# Side-chain recognition between a minibinder and a carboxymuconolactone decarboxylase-like protein

The target is a carboxymuconolactone decarboxylase-like domain-containing protein.

Target sequence: MSDQSQPSAQEQSSSSSSSSMYETGLSTRKAVLGSTHVSRSLANTNAFTLPMQETITEFAWGSIWNRPGLDRRQRSLMNIGILIALNRQLELGVHVRGAVRNGLSELEIREAVMHSLVYCGAPAAMEGMRTVDKTLEEMEREGEIKRELK

Starting minibinder sequence: MNAEEIQAFFEELLEAFAGLNNFFQALMRKNADDPDFARAGVRHFQDDVEELIQEFRDKGGTPEQIQILIERYREYDRILNALLAEIIAAN

Predicted starting complex, target first:
């Protein structure tokens, strides 16, 4: 699809644009999701999964997460709602941790789940609430937050 | 962590180091026309593995297990630096 990208005009910059997007993406991904988490995800990469990891790092993290118009806090809130709607509980836990890291409060995260009740239905929102609550409990035990809505 | 959990984590890290080494080798080879990017790949590998070892220490890894992880890290680091030297020589 993007094979029309020609390196000829860009060779003066000493780096390919794809290399720069990867570095930007890796930095953003680590800042949002945490360096240790990202390192463990990359470590599970093999020849079959490598293109997916490269694409996610470059496109999602290097491009989309860095677009103007929404900041990291806003994007984390939106992802919580999306992951509840899609019933992606493992990814929901990952992004709850990221939301805390991006500066969202326990209250803001709870209210994102409450908002999802209206649009996703009670079973999805209740399961999401259990995942969020469990994730925040784990983070408190790890010393990453102090919970106030216990 | 109890001893069984520590042992499981240790075994996961041995696999993770190999996986990170494979990942960064593949990434460096794909971008072999860019020695600066390849050099950054070695630094990323080093940073990632050092962070994982530190997490293992923090969670109660034994000195013997930590020594094994450090020795494995050194082996993989040599492999990546050898690849980096090949990439530099080709450019």
């Amino acid at each position: 699809m993007s094979d029309q990208s020609q390196p000829s005009a860009q060779e003066q910059s000493s780096s390919s644009s794809s290399s720069s997007m990867y570095e930007t993406g890796l930095s953003t991904r680590k800042a949002v999701l945490g360096s240790t988490h990202v390192s463990r995800s990359l470590a599970n990469t093999n020849a079959f999964t490598l293109p997916m990891q490269e694409t996610i790092t470059e496109f999602a993290w290097g491009s989309i997460w860095n677009r103007p118009g929404l900041d990291r806090r806003q994007r984390s809130l939106m992802n919580i709602g999306i992951l509840i709607a899609l019933n992606r509980q493992l990814e929901l836990g990952v992004h709850v941790r990221g939301a805390v890291r991006n500066g969202l409060s326990e209250l803001e995260i709870r209210e994102a789940v409450m908002h999802s009740l209206v649009y996703c239905g009670a079973p999805a929102a209740m399961e999401g609430m259990r995942t969020v609550d469990k994730t925040l409990e784990e983070m408190e035990r790890e010393g990453e937050i102090k919970r106030e809505l216990k | 962590m109890n001893a069984e959990e520590i042992q499981a984590f240790f075994e996961e890290l041995l696999e993770a180091f190999a996986g990170l080494n494979n990942f960064f080798q593949a990434l460096m080879r794909k971008n072999a026309d860019d020695p600066d990017f390849a050099r950054a790949g070695v630094r990323h590998f080093q940073d990632d593995v050092e962070e994982l070892i530190q997490e293992f220490r923090d969670k109660g890894g034994t000195p013997e297990q930590i020594q094994i992880l450090i020795e494995r890290y050194r082996e993989y680091d040599r492999i990546l630096n050898a690849l980096l030297a090949e990439i530099i020589a080709a450019n």

All structures and effects on binding described here are computed predictions, not measurements.

## 1. F23Y

F23Y, in binder helix 1, gives a predicted gain and becomes the reference. The starting design, with Phe23, cannot be placed reliably on the target. Tyr23 rests against target Leu42, Thr45 and Leu50 and forms a hydrogen bond with target Tyr22. The added hydroxyl probably helps fix the ring's position on this largely nonpolar patch.

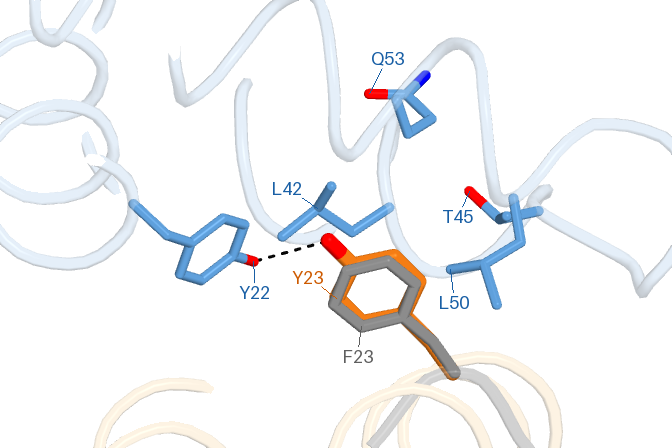
F23Y beside target Tyr22, Leu42, Thr45 and Leu50, with the old side chain gray, the new one orange and target residues blue. Only one of the repeated predictions is pictured each time, with dashes for its possible hydrogen bonds; the text counts only contacts that most of the models share.

## 2. L27K

With L27K, predicted affinity falls. Leu27, one turn further along helix 1, lies against target Tyr22 and Glu54, whereas the lysine variant has no well-defined binding mode. Lysine could in principle pair with the glutamate, but leucine's nonpolar contact with the aromatic ring appears to matter more.

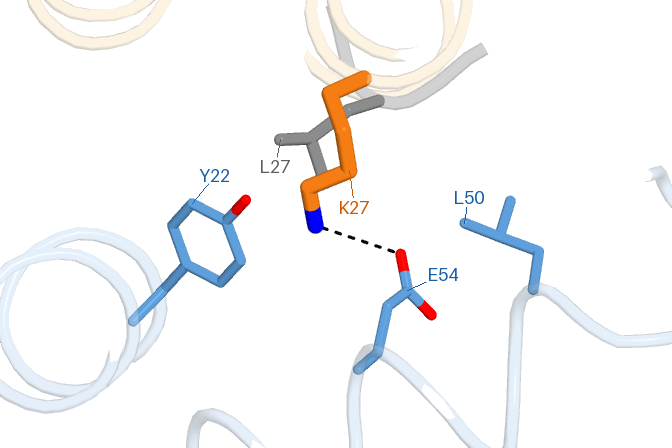
L27K with target Tyr22, Leu50 and Glu54.

## 3. F37S

F37S brings a predicted loss. In helix 2, Phe37 contacts target Ser19 and Tyr22, while serine only grazes Ser19. As in the previous trial, removing a hydrophobic neighbor of target Tyr22 is the likely cost.

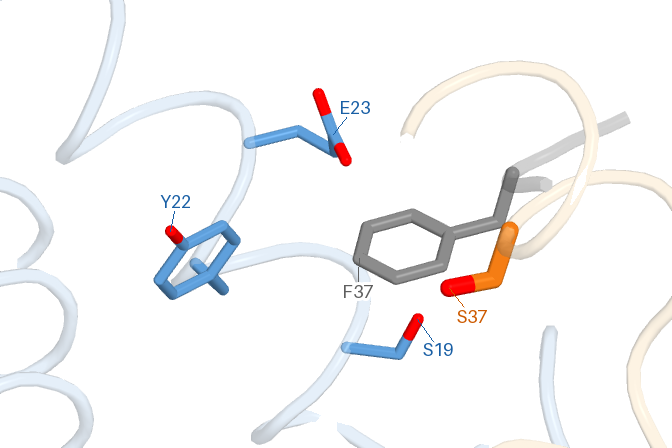
F37S with target Ser19, Tyr22 and Glu23.

## 4. D34N+E55Q

The pair D34N+E55Q lowers predicted affinity. At binder loop position 34, asparagine preserves aspartate's hydrogen bond to target Ser19. In helix 2, the salt bridge from Glu55 to target Arg40 gives way to a hydrogen bond and packing between Gln55 and target Thr36. The lost charge pair may be responsible, but neither substitution is tested alone.

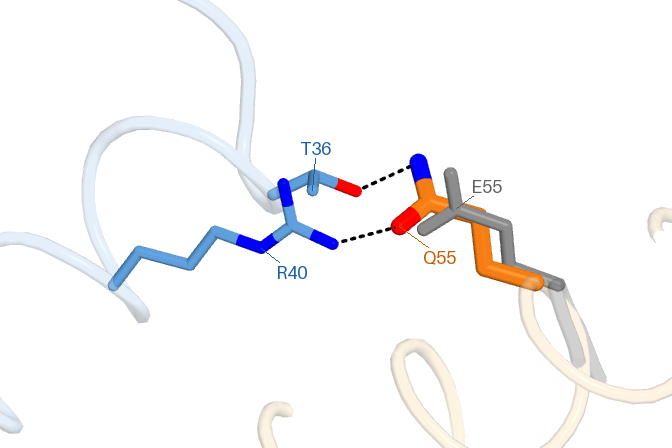
E55Q with target Thr36 and Arg40.

## 5. L20V

L20V causes a large predicted loss. Leu20 extends from helix 1 to target Ser39, Leu42 and Ala43; with valine, the binder's placement becomes uncertain. Valine is shorter and branches next to the backbone, so it probably both falls short of this patch and suits the helix less well.

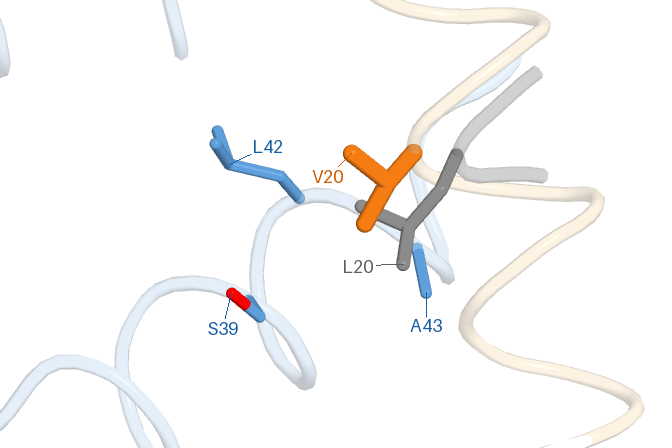
L20V with target Ser39, Leu42 and Ala43.

## 6. A26I

Predicted affinity falls with A26I. Ala26 in helix 1 only brushes target Leu50, while isoleucine sits against both Leu50 and the target's loop residue Asn46. The added contact does not explain the loss, although a β-branched side chain may fit poorly at this helical site.

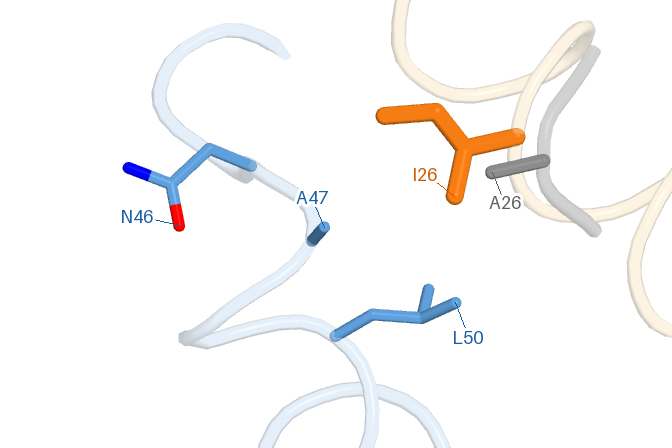
A26I with target Asn46, Ala47 and Leu50.

## 7. D48L

D48L produces a large predicted gain and joins F23Y in the reference. Asp48, in helix 2, forms a salt bridge with target Lys30 and a hydrogen bond with target Ser39. Leucine gives up both and packs against target Lys30 and Ser35. A lysine offers a hydrocarbon stem as well as a charge, and leucine may cover it without the cost of stripping water from a carboxylate.

The binder also shifts, so the gain may be distributed. Its own Lys30 reaches target Leu50, its Arg43 forms a salt bridge with target Glu23, and its His44 trades a hydrogen bond to that glutamate for contact with target Tyr22. Binder Leu20 leaves target Ala43, and binder Asp34 loses its hydrogen bond to target Ser19.

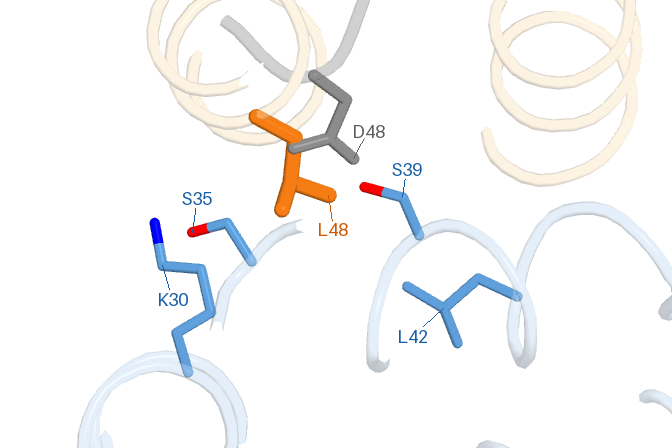
D48L with target Lys30, Ser35, Ser39 and Leu42.

## 8. A40V

With A40V, predicted affinity falls sharply. Ala40 in helix 2 scarcely meets target Glu23, whereas valine presses against it. Binder His44 loses contact with target Tyr22, although binder Leu20 regains target Ala43 and binder Glu55 moves away from the like-charged target Glu144. Nonpolar bulk beside Glu23 plausibly disturbs the neighboring fit.

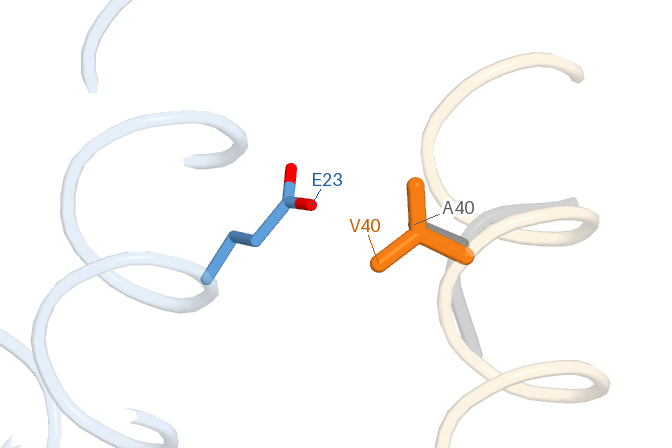
A40V with target Glu23.

## 9. E51N

A large predicted loss follows E51N. Glu51, in helix 2, makes a salt bridge with target Lys30 and both packs against and hydrogen-bonds to target Ser35. The variant has no dependable bound arrangement. Shorter and uncharged, asparagine presumably cannot satisfy a lysine that has already lost binder Asp48 as a partner.

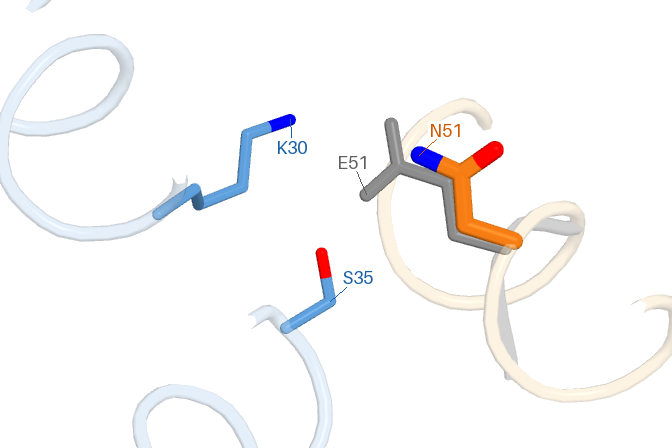
E51N with target Lys30 and Ser35, the variant superimposed on the earlier design's pose.

## 10. A26M+N31H

Predicted affinity rises with A26M+N31H, and both helix 1 substitutions enter the reference. Where alanine only skims target Leu50, Met26 lies along the target loop of Thr45, Asn46 and Ala47. His31 keeps the hydrogen bond that asparagine makes to target Glu54 and adds packing against it. Binder Lys30 loses contact with target Leu50. Both new side chains cover more of the target, so neither can be credited alone.

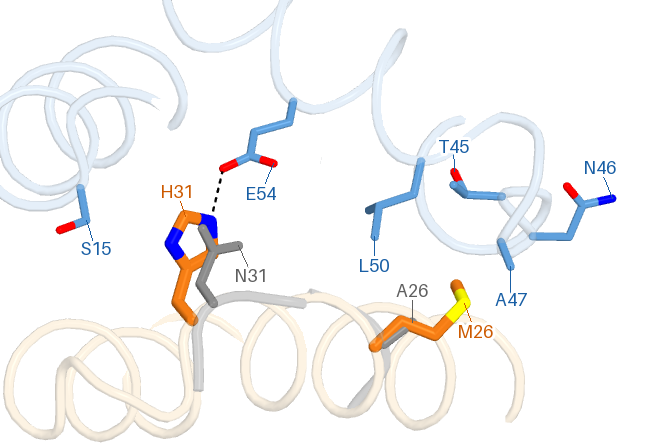
A26M+N31H with target residues including Thr45, Asn46, Ala47, Leu50 and Glu54.

## 11. A40S+H44D

A40S+H44D leaves predicted affinity essentially unchanged and is not carried forward. In helix 2, Ala40 has no persistent target contact, while Ser40 touches and hydrogen-bonds to target Glu23. His44 contacts target Tyr22, Glu23 and Leu26; Asp44 packs only against Leu26 and puts a negative charge near Glu23. The salt bridge from binder Arg43 to that glutamate disappears. The new hydrogen bond may offset these costs, but the separate effects are unknown.

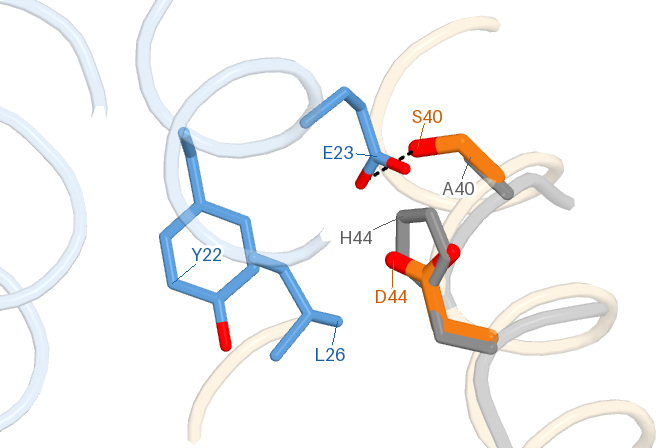
A40S+H44D with target Tyr22, Glu23 and Leu26.

## 12. G19F

G19F results in a large predicted loss. Gly19, in helix 1, lies just within reach of target Leu42 and Ala43. With phenylalanine the binder docks differently, and the ring makes only glancing contact with target Ser35. The original arrangement probably has no room for so large a group.

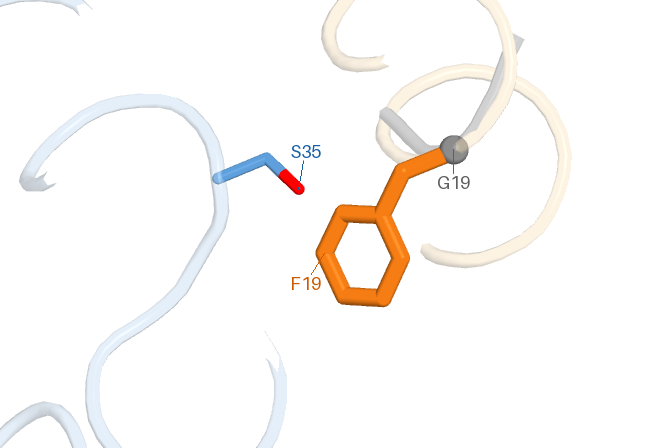
G19F with target Ser35, the old binder superimposed on the new pose.

## 13. A16F

Predicted affinity falls steeply with A16F. Ala16, a turn earlier in helix 1, makes marginal contact with target Ala43, and the variant cannot be positioned with confidence. Sparse contact here may signal a close approach between helices, with no cavity to fill.

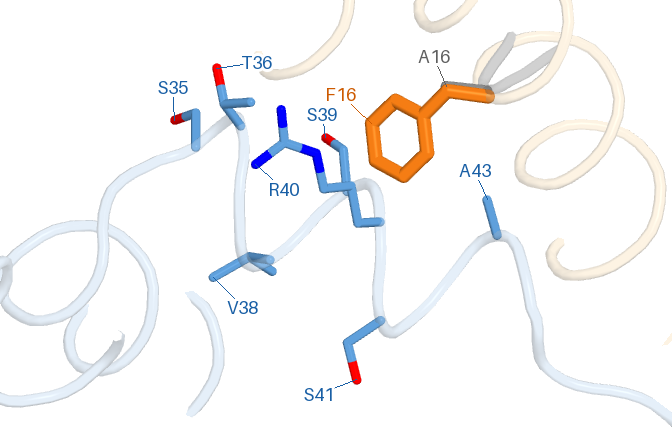
A16F near target Ser39, Arg40 and Ala43, the variant superimposed on the earlier design's pose.

## 14. L20H+H44I

L20H+H44I gives a predicted loss. Binder Leu20 packs against target Ser39 and Leu42; histidine packs against Ser39 and Ala43 and hydrogen-bonds to Ser39, including its backbone. Binder Ile44 keeps the target partners of His44, namely Tyr22, Glu23 and Leu26.

Neighboring contacts rearrange as well. For example, binder Phe24 picks up target Leu42, while binder Met26 and Leu48 lose target Thr45 and Lys30, respectively. Burying a polar ring at position 20 may cost more than its hydrogen bonds return, though H44I could also contribute.

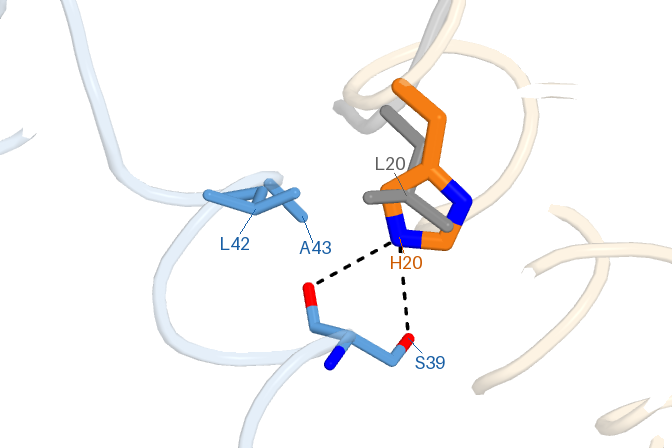
L20H with target Ser39, Leu42 and Ala43.

## 15. M26L

M26L is about neutral for predicted affinity, so the reference keeps methionine. Leucine at this helix 1 site retains target Asn46 and Ala47 but not Thr45. Binder Lys30 regains target Leu50, and binder Glu51 stops packing against target Ser35. Tolerance of leucine fits the idea that isoleucine suffers from its β-branching, although trial 6 uses a different reference.

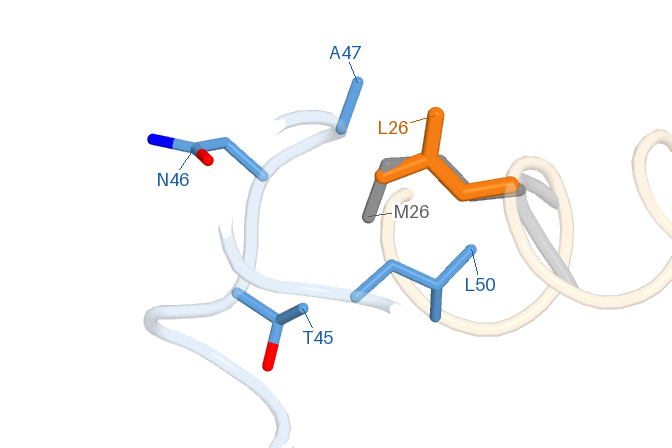
M26L with target Thr45, Asn46, Ala47 and Leu50.

## What the target wants from a binder

The best design overall is that of trial 10, carrying F23Y+A26M+N31H+D48L. It shows a large predicted gain over the start and a confidently modelled interface.

Final sequence: MNAEEIQAFFEELLEAFAGLNNYFQMLMRKHADDPDFARAGVRHFQDLVEELIQEFRDKGGTPEQIQILIERYREYDRILNALLAEIIAAN

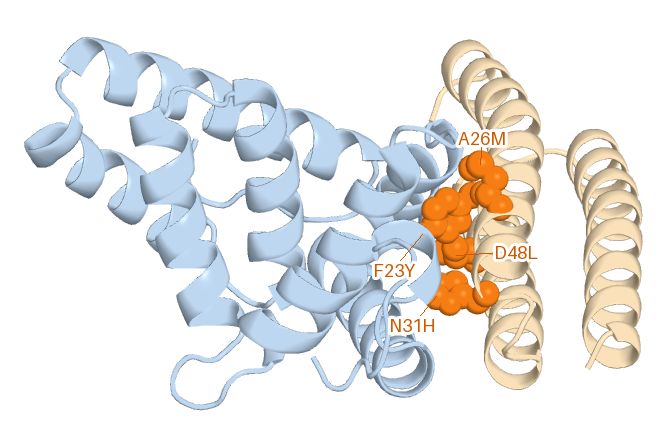
The final complex, with the target pale blue, the binder pale orange and side chains that differ from the start as orange spheres.

On binder helix 1, the predictions favor leucine at 20 against target Ser39 and Leu42, and tyrosine at 23 to combine packing with a hydrogen bond to target Tyr22. That target ring is also flanked by binder Leu27 and, from helix 2, Phe37, both best kept hydrophobic. Methionine or leucine at binder position 26 suits the target loop, in combination with His31 against target Glu54.

Further along helix 2, they favor a division of labor around target Lys30 and Ser35, with leucine at 48 supplying packing and glutamate at 51 supplying charge and a hydrogen bond. Binder Glu12, Lys30, Arg43 and Lys59 form modelled salt bridges with target Arg40, Glu54, Glu23 and Glu144, respectively, though none of these positions is tested directly.

The predictions disfavor bulky rings at binder positions 16 and 19, β-branched side chains at 20, 26 and 40, lysine at 27, serine at 37 and a short neutral amide at 51. They favor keeping 16, 19 and 40 small, even though these residues make little contact with the target.